Scientist: The target is a flavin reductase family protein from Hyphomicrobiales.

Target sequence: MNAPVVIPPAAVPVGRDLFKTVSSHWPSGVAVVTTAAGDGTLHGLTMSAVIALSLEPMQFLISVDKTSNTLPVLKEKRRFCINFLSSEQRDICMLFASKAADKFASVGHRLSDTGLPMIDGAVSCINCDVNSIIASGDHEIMIGDVRDMEHFGGEPLIHFKRSFHKARPA

Starting minibinder: GKKERLKEIYKPFSKGMNALFKRQDAVYERSGGKDTPEADRELAEIEAKIEELKEAFEEADRRQ

The two are predicted to dock like this:
């Protein structure tokens, strides 16, 4: 009887650089998640950590950095709108990746029935009510029950290998 | 007002970001989408410039 061959584990750097390399090879859409403070002040942040989580019930998941200025507003409002960006909205992506205080003065939008920004030119908008919040590592996961959705079409903005792309058929 | 102030600082931010995006596009086109040491270095340089531009925009916003 032959013992199985033991293959030693490959020497793999386990640092942050490898994590970033590996994670950047998972292509993603790009979204701006919007909400509003109690006084009506509009907030939003760019993220790619968006998952269509469940069909029954209809739910989306977002993952928010604990250091985000938008996180406290999201937790207070307990509502968010996911705006899937189009390939023409790279500048909007970078605007909402910044910590500028008021980003909506330069961004065309309309308000949802609950007062949340829906960004003009987005591929889709999904309005959610927060169901649950789960802390993990340096992020907080928010599961949102879908309140309503609109789909407008257009080419999606894709992030892959540190740059932006358009979708095309394989 | 506040809207005019943000528009004034946003315009150079947007212009600068679009120029950096064109540089990213060019790196992707030259490398054919391949991971090469040259492409990695160029993308890291562009990312550093993106961060600088974001910081300048945030500073301009705070000063207003």
């Amino acid at each position: 009887m032959n013992a199985p061959v033991v293959i030693p584990p490959a020497a793999v750097p386990v640092g942050r650089d490898l994590f970033k390399t590996v994670s950047s090879h998972w292509p993603s859409g790009v979204a701006v998640v919007t909400t509003a403070a109690g006084d009506g002040t509009l907030h939003g942040l760019t993220m790619s950590a968006v998952i269509a989580l469940s069909l029954e019930p209809m739910q989306f998941l977002i993952s928010v950095d604990k250091t985000s200025n938008t996180l406290p507003v999201l937790k207070e409002k307990r509502r968010f709108c996911i705006n899937f960006l189009s390939s023409e909205q790279r500048d909007i992506c970078m605007l909402f990746a910044s910590k500028a205080a008021d980003k909506f003065a330069s961004v065309g939008h309309r308000l949802s029935d609950t007062g949340l920004p829906m960004i003009d030119g987005a591929v889709s908008c999904i309005n959610c009510d927060v169901n649950s919040i789960i802390a993990s590592g340096d992020h907080e996961i928010m599961i949102g029950d879908v309140r309503d959705m609109e789909h407008f079409g257009g080419e999606p903005l894709i992030h892959f290998k540190r740059s932006f792309h358009k979708a095309r058929p394989a | 007002g506040k809207k005019e102030r943000l528009k004034e600082i946003y315009k150079p931010f947007s212009k600068g970001m679009n120029a950096l995006f064109k540089r990213q596009d060019a790196v992707y086109e030259r490398s054919g989408g391949k991971d090469t040491p040259e492409a990695d270095r160029e993308l890291a340089e562009i990312e550093a410039k993106i961060e600088e531009l974001k910081e300048a925009f945030e500073e301009a916003d705070r000063r207003q």

All structures and binding outcomes here are computed predictions, not measurements.

What does F21D do? The binder's F21, in the first helix, rests against target R90, M94 and F164.

Colleague: It is predicted to be severely damaging, and no reliable binding pose emerges. A small, charged side chain probably suits this largely greasy patch poorly.

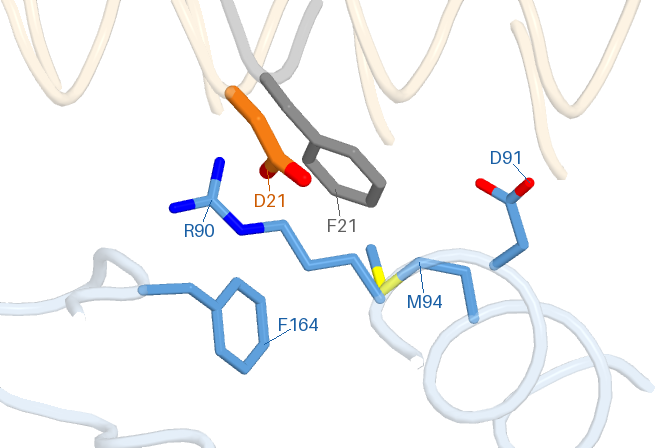
F21D near R90, M94 and F164, with the old side chain gray, the new one orange and target residues blue. Each close-up shows one of several predicted models, with close polar atoms joined by dashes; a bond that most other predictions lack is treated as absent in the text.

Scientist: What about F21I/Y28N? Farther along that helix, Y28 lies against target H165.

Colleague: The pair is predicted to be damaging, again with an uncertain pose. Isoleucine stays hydrophobic, but its branching may fit badly. Either change could be responsible.

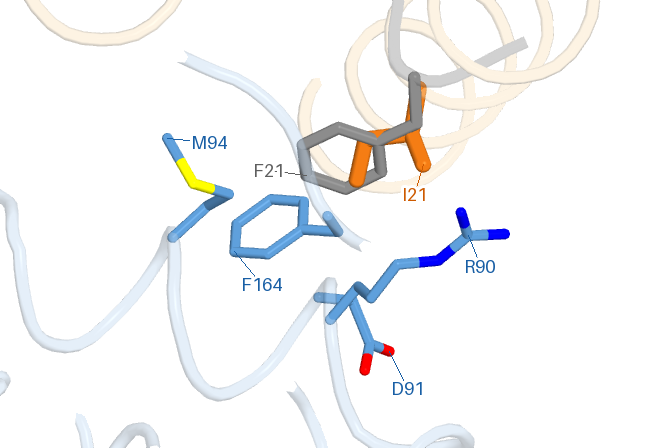
F21I beside target R90, M94 and F164.

Scientist: And K3I? The lysine, near the binder's N-terminus, only grazes target A105.

Colleague: That is predicted to be tolerated. Isoleucine grazes A105 too, so little seems to depend on this edge. The starting design remains the incumbent.

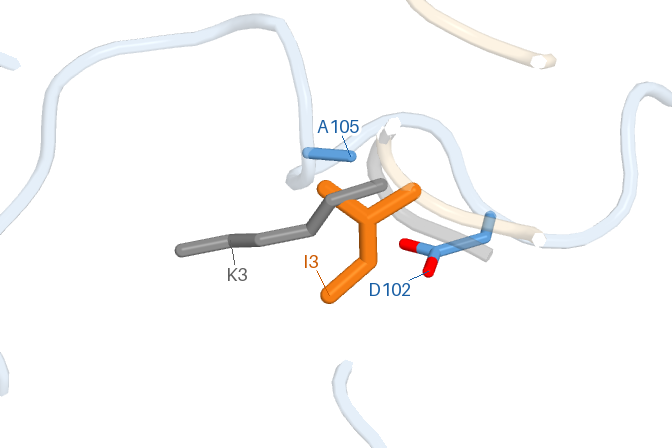
K3I with target D102 and A105.

Scientist: How does F21T/E47Q fare? Besides replacing the ring at 21, it alters E47 in the second helix, which packs and forms a salt bridge with target R162.

Colleague: It is predicted to be damaging, and the binder cannot be placed confidently. Threonine offers less hydrophobic surface and glutamine has no charge, so both could contribute.

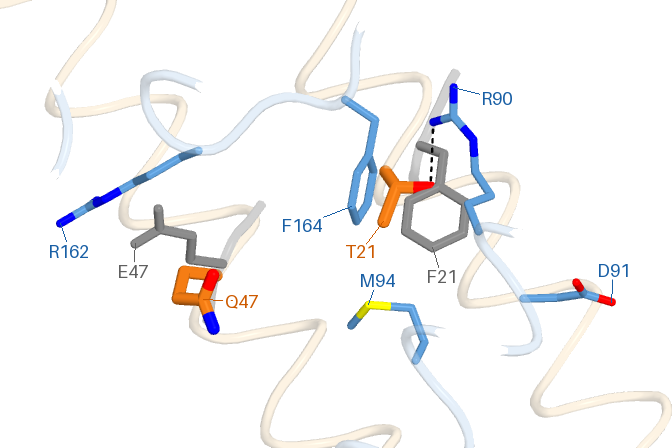
F21T/E47Q with target R90, M94, R162 and F164.

Scientist: Take A44D. This second-helix alanine has no lasting contact with the target.

Colleague: This change is predicted to be advantageous and gives a new incumbent. D44 forms a salt bridge with target R162, as does the binder's D40. Surrounding the arginine with acids probably anchors this end of the helix.

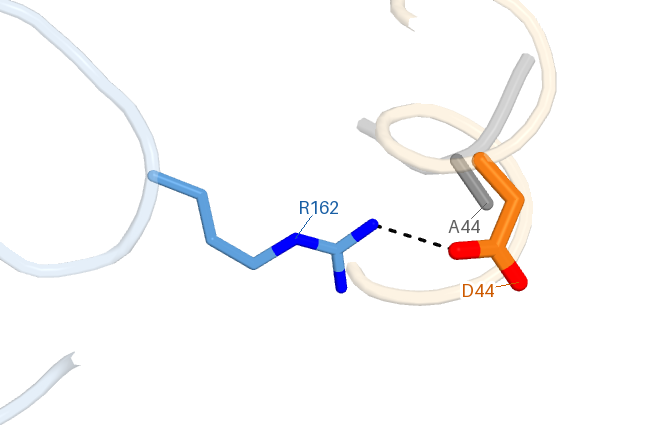
A44D and target R162.

Scientist: What about K3F, replacing the lysine that brushes target A105?

Colleague: It is predicted to be tolerated, with no clear gain. The ring settles against A105 and binder K54 meets target S98, but these contacts apparently add little. K3 stays.

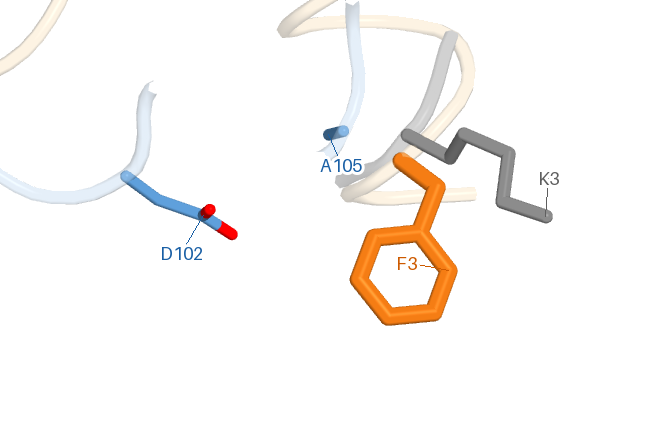
K3F near target D102 and A105.

Scientist: And E51Q, at a second-helix glutamate with no regular target partner?

Colleague: Removing that charge is predicted to be neutral. Glutamine finds no partner either, and the incumbent stands.

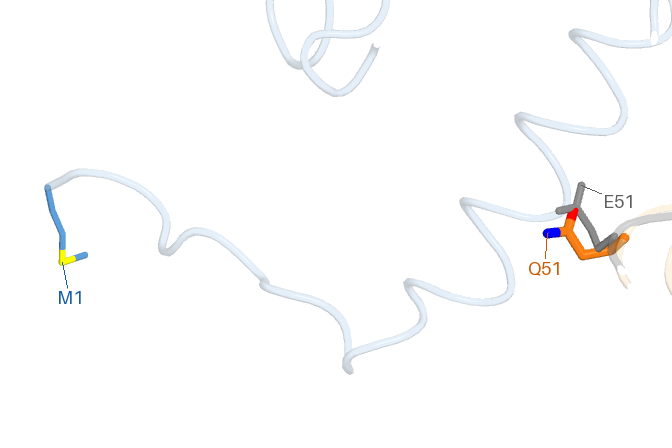
E51Q with target M1.

Scientist: What happens with S14V/F21D? Binder S14 hydrogen-bonds to target D91, two helical turns from F21 and its hydrophobic patch.

Colleague: The combination is predicted to be severely damaging. V14 touches D91 without the hydrogen bond, while D21 forms a salt bridge with R90 but loses M94 and F164. As with F21D alone, charge seems a poor substitute for hydrophobic packing.

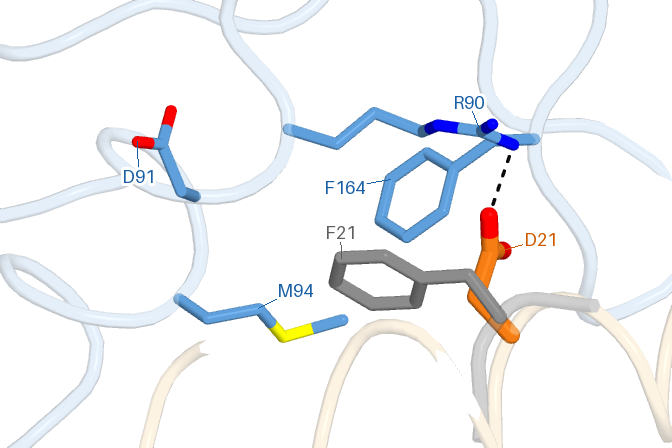
F21D among target R90, D91, M94 and F164.

Scientist: Consider Y10F. This first-helix tyrosine hydrogen-bonds to target D91 and leans on L95 and S106.

Colleague: It is predicted to be tolerated, though it is not adopted. The ring keeps L95 and S106, suggesting that the lost hydroxyl is dispensable.

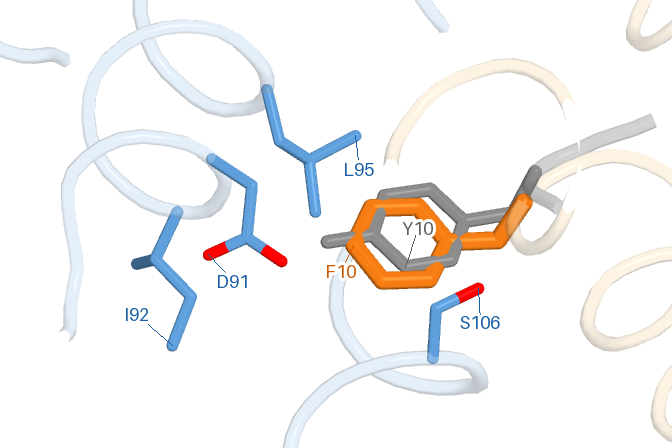
Y10F with target D91, L95 and S106.

Scientist: And F57N? In the second helix, F57 sits against target L95, S98 and A100.

Colleague: That one is predicted to be damaging. Asparagine hardly reaches L95 and A100, and binder D61 loses its packing with A100. A small amide may be unable to stand in for the ring.

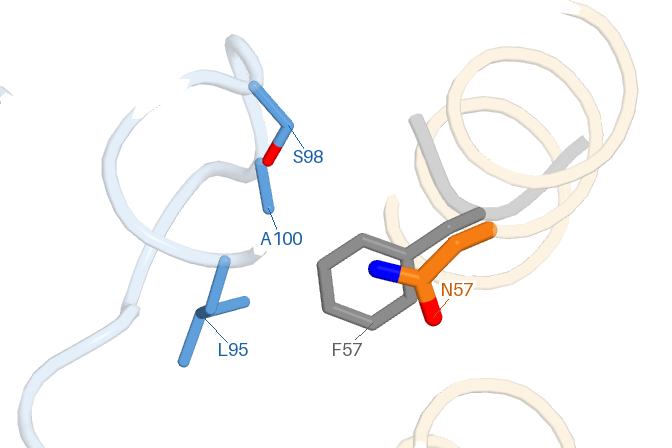
F57N beside target L95, S98 and A100.

Scientist: What does Y28Q do, replacing the ring that lies on target H165?

Colleague: The swap is predicted to be tolerated. Glutamine hydrogen-bonds to target S163 and the K161 backbone. Meanwhile, binder Q24 loses its packing with S163, and binder D35 its salt bridge with K161. Gains and losses seem to cancel, and Y28 stays.

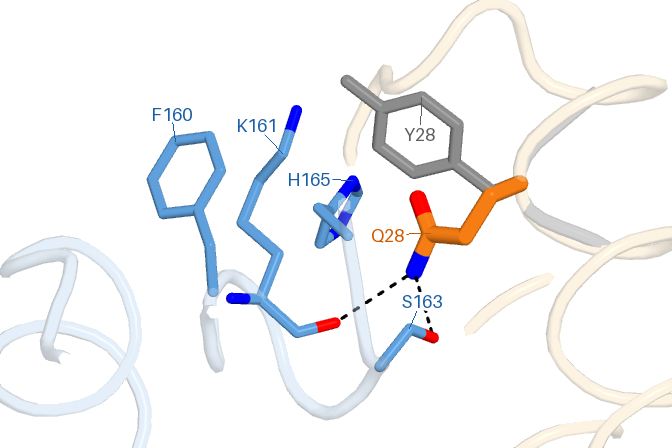
Y28Q with target K161, S163 and H165.

Scientist: How about E58W/D61W? Both face a target loop. E58 touches S98 and K99 and hydrogen-bonds to the K99 backbone, while D61 touches A100 and hydrogen-bonds to the A101 backbone.

Colleague: Together they are predicted to be severely damaging. W58 lies against K99 and A100 but lacks the backbone bond. W61 keeps its own and packs with A101 and D102. The rings may be too bulky for this loop, though their effects cannot be separated.

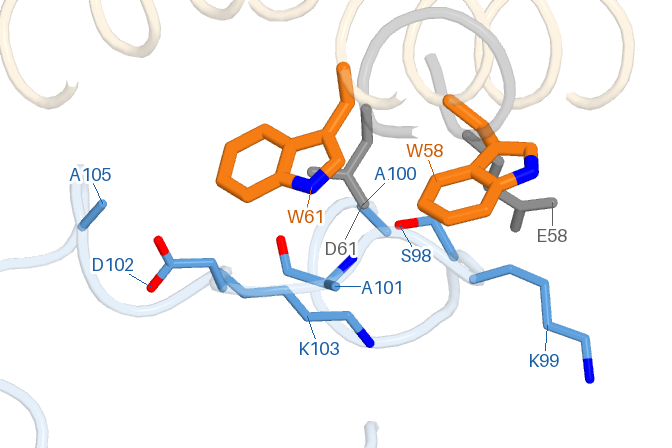
E58W/D61W along target S98 to D102.

Scientist: And F57T, in place of the ring on target L95, S98 and A100?

Colleague: Threonine is predicted to be damaging. It holds no steady contact, and binder E58 loses target S98. Binder Y10 and F21 pick up other contacts, apparently too little to offset a small side chain here.

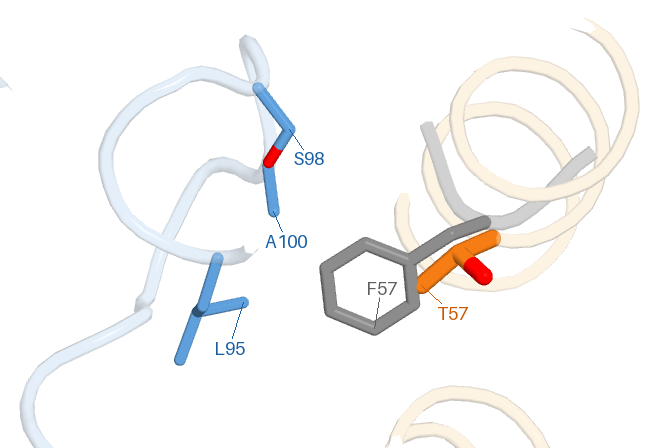
F57T near target L95, S98 and A100.

Scientist: What of Y28D/E58Q? Y28 rests on target H165, and E58 holds S98 and K99.

Colleague: This variant is predicted to be damaging. Q58 preserves the glutamate's contacts, whereas D28 only skims H165 and binder D35 loses its salt bridge with target K161. That points toward position 28, although the lost charge at 58 could also matter.

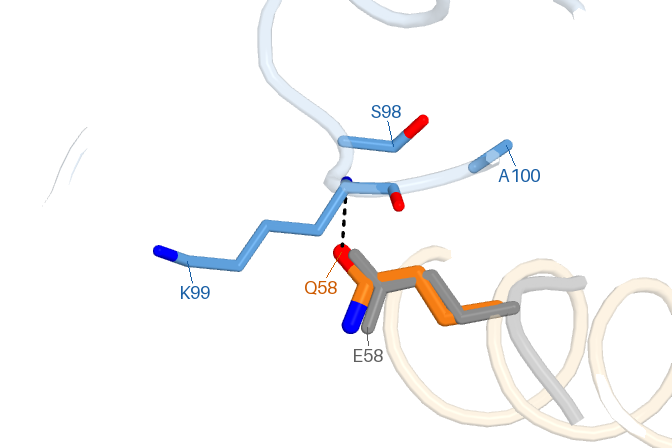
E58Q with target S98, K99 and A100.

Scientist: What about F21L, at the patch formed by target R90, M94 and F164?

Colleague: Leucine is predicted to be advantageous and joins A44D in the incumbent. It keeps R90 and F164 while giving up M94, so the contacts alone don't explain the gain. It may fit more comfortably, being hydrophobic and better suited to a helix than isoleucine or threonine.

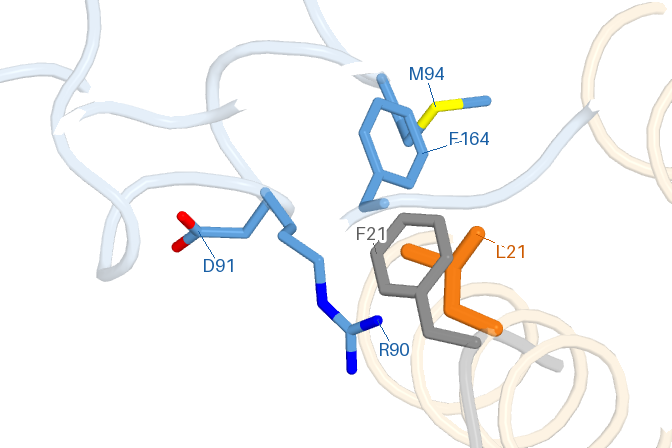
F21L beside target R90, M94 and F164.

Scientist: And G33L? This glycine, in the binder's connecting loop, hydrogen-bonds through its backbone to target K161.

Colleague: It is predicted to be tolerated. Leucine reaches target F160, binder Y28 meets F160 and K161, and binder G32 takes over the backbone bond. The loop seems to adapt without net benefit, so glycine is retained.

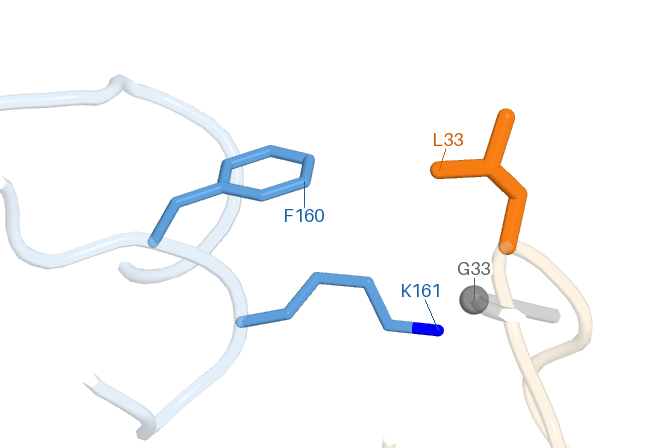
G33L with target F160 and K161.

Scientist: How does K22D/D61T do? K22, in the first helix, has no steady target partner. D61 touches target A100 and bonds to the A101 backbone.

Colleague: The pair is predicted to be advantageous, and both changes carry forward. D22 forms a salt bridge with target R90. T61 keeps the aspartate's contacts and adds packing with A101, while binder E58 gains A100 and F57 loses S98. Better charge matching and a snugger fit at the loop are both plausible, and neither change is isolated.

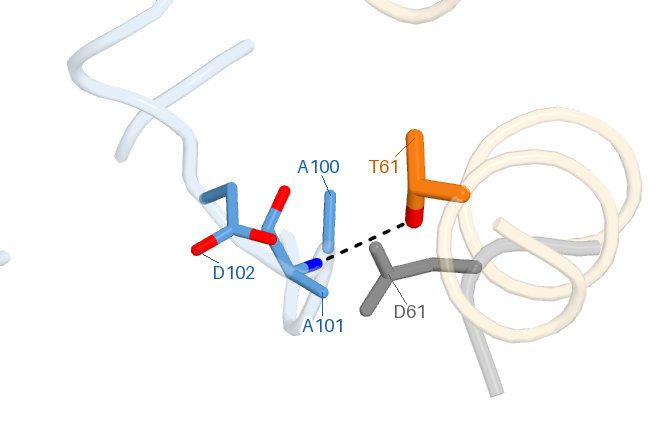
D61T beside target A100, A101 and D102.

Scientist: What about E58Y? The glutamate now lies along target S98, K99 and A100, still bonded to the K99 backbone.

Colleague: Tyrosine is predicted to be damaging. It touches only K99, without the hydrogen bond, and binder T61 loses its packing with A101. As with tryptophan, a ring probably cannot reproduce the slender polar side chain's grip.

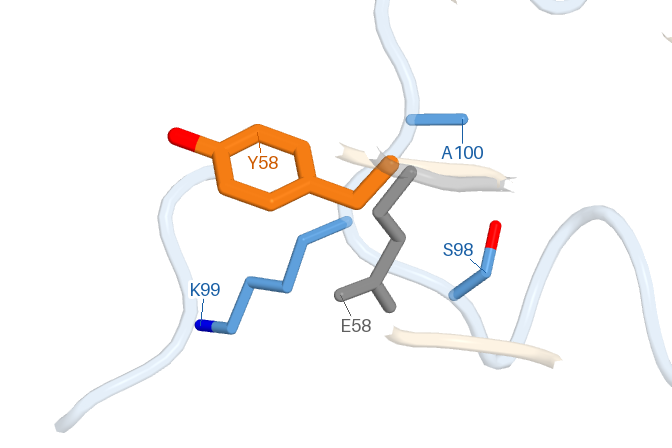
E58Y near target S98, K99 and A100.

Scientist: And Y10F/F57H? Y10 bonds to target D91 and rests on L95 and S106, while F57 rests on L95 and A100.

Colleague: This variant is predicted to be advantageous and becomes the incumbent. F10 packs with D91, L95 and S106, and binder S14 also packs with D91. H57 makes only glancing contact with L95 and A100, so the contacts leave the gain unexplained. Histidine does keep a ring, unlike asparagine or threonine. Y10F alone was neutral in an earlier incumbent, but that doesn't establish which change helps here.

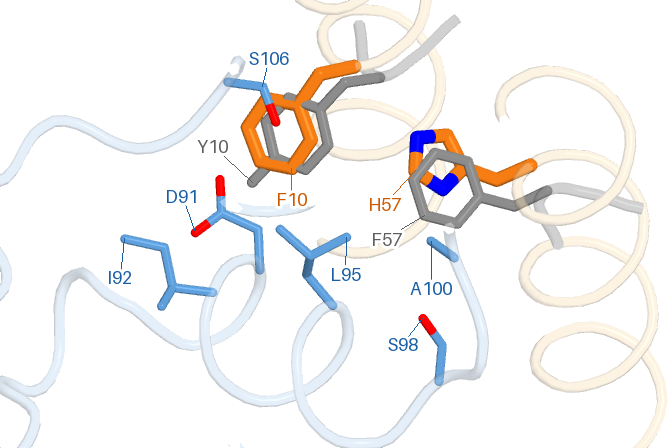
Y10F/F57H with target D91, L95, A100 and S106.

Scientist: Which design is best overall?

Colleague: The one carrying Y10F/F21L/K22D/A44D/F57H/D61T. Its modelled interface is confident, and it is predicted to bind far better than the starting design.

Final sequence: GKKERLKEIFKPFSKGMNALLDRQDAVYERSGGKDTPEADRELDEIEAKIEELKEAHEEATRRQ

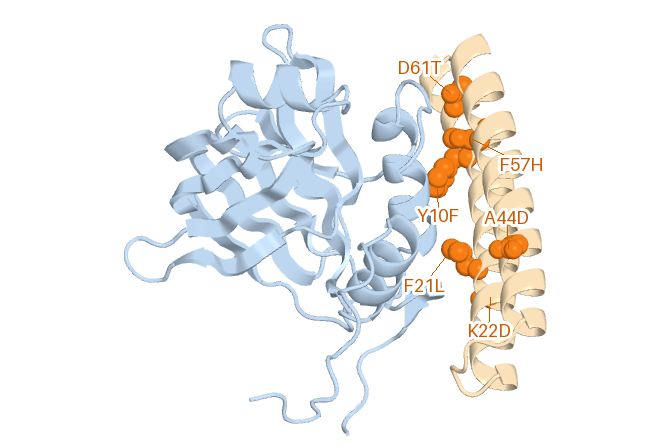
The final complex, with the target pale blue, the binder pale orange and side chains that differ from the start as orange spheres.

Scientist: So what does this target want from a binder?

Colleague: The predictions favor a hydrophobic face on the binder's first helix. F10, F13 and M17 cover target L95 and M94, and L21 meets R90 and F164. Leucine does best at 21, and aspartate is the clearest thing to avoid.

They also favor acids around the target's arginines: binder D22 and D25 at R90, and D40, D44 and E47 at R162. Along the target loop from S98 to A101, they favor glutamate at binder position 58 and threonine at 61, both bonding to the backbone, over bulky aromatics. Position 57 does better with a ring than with a small polar side chain, and 28 accepts tyrosine or glutamine. The changes at 3, 33 and 51 make little predicted difference.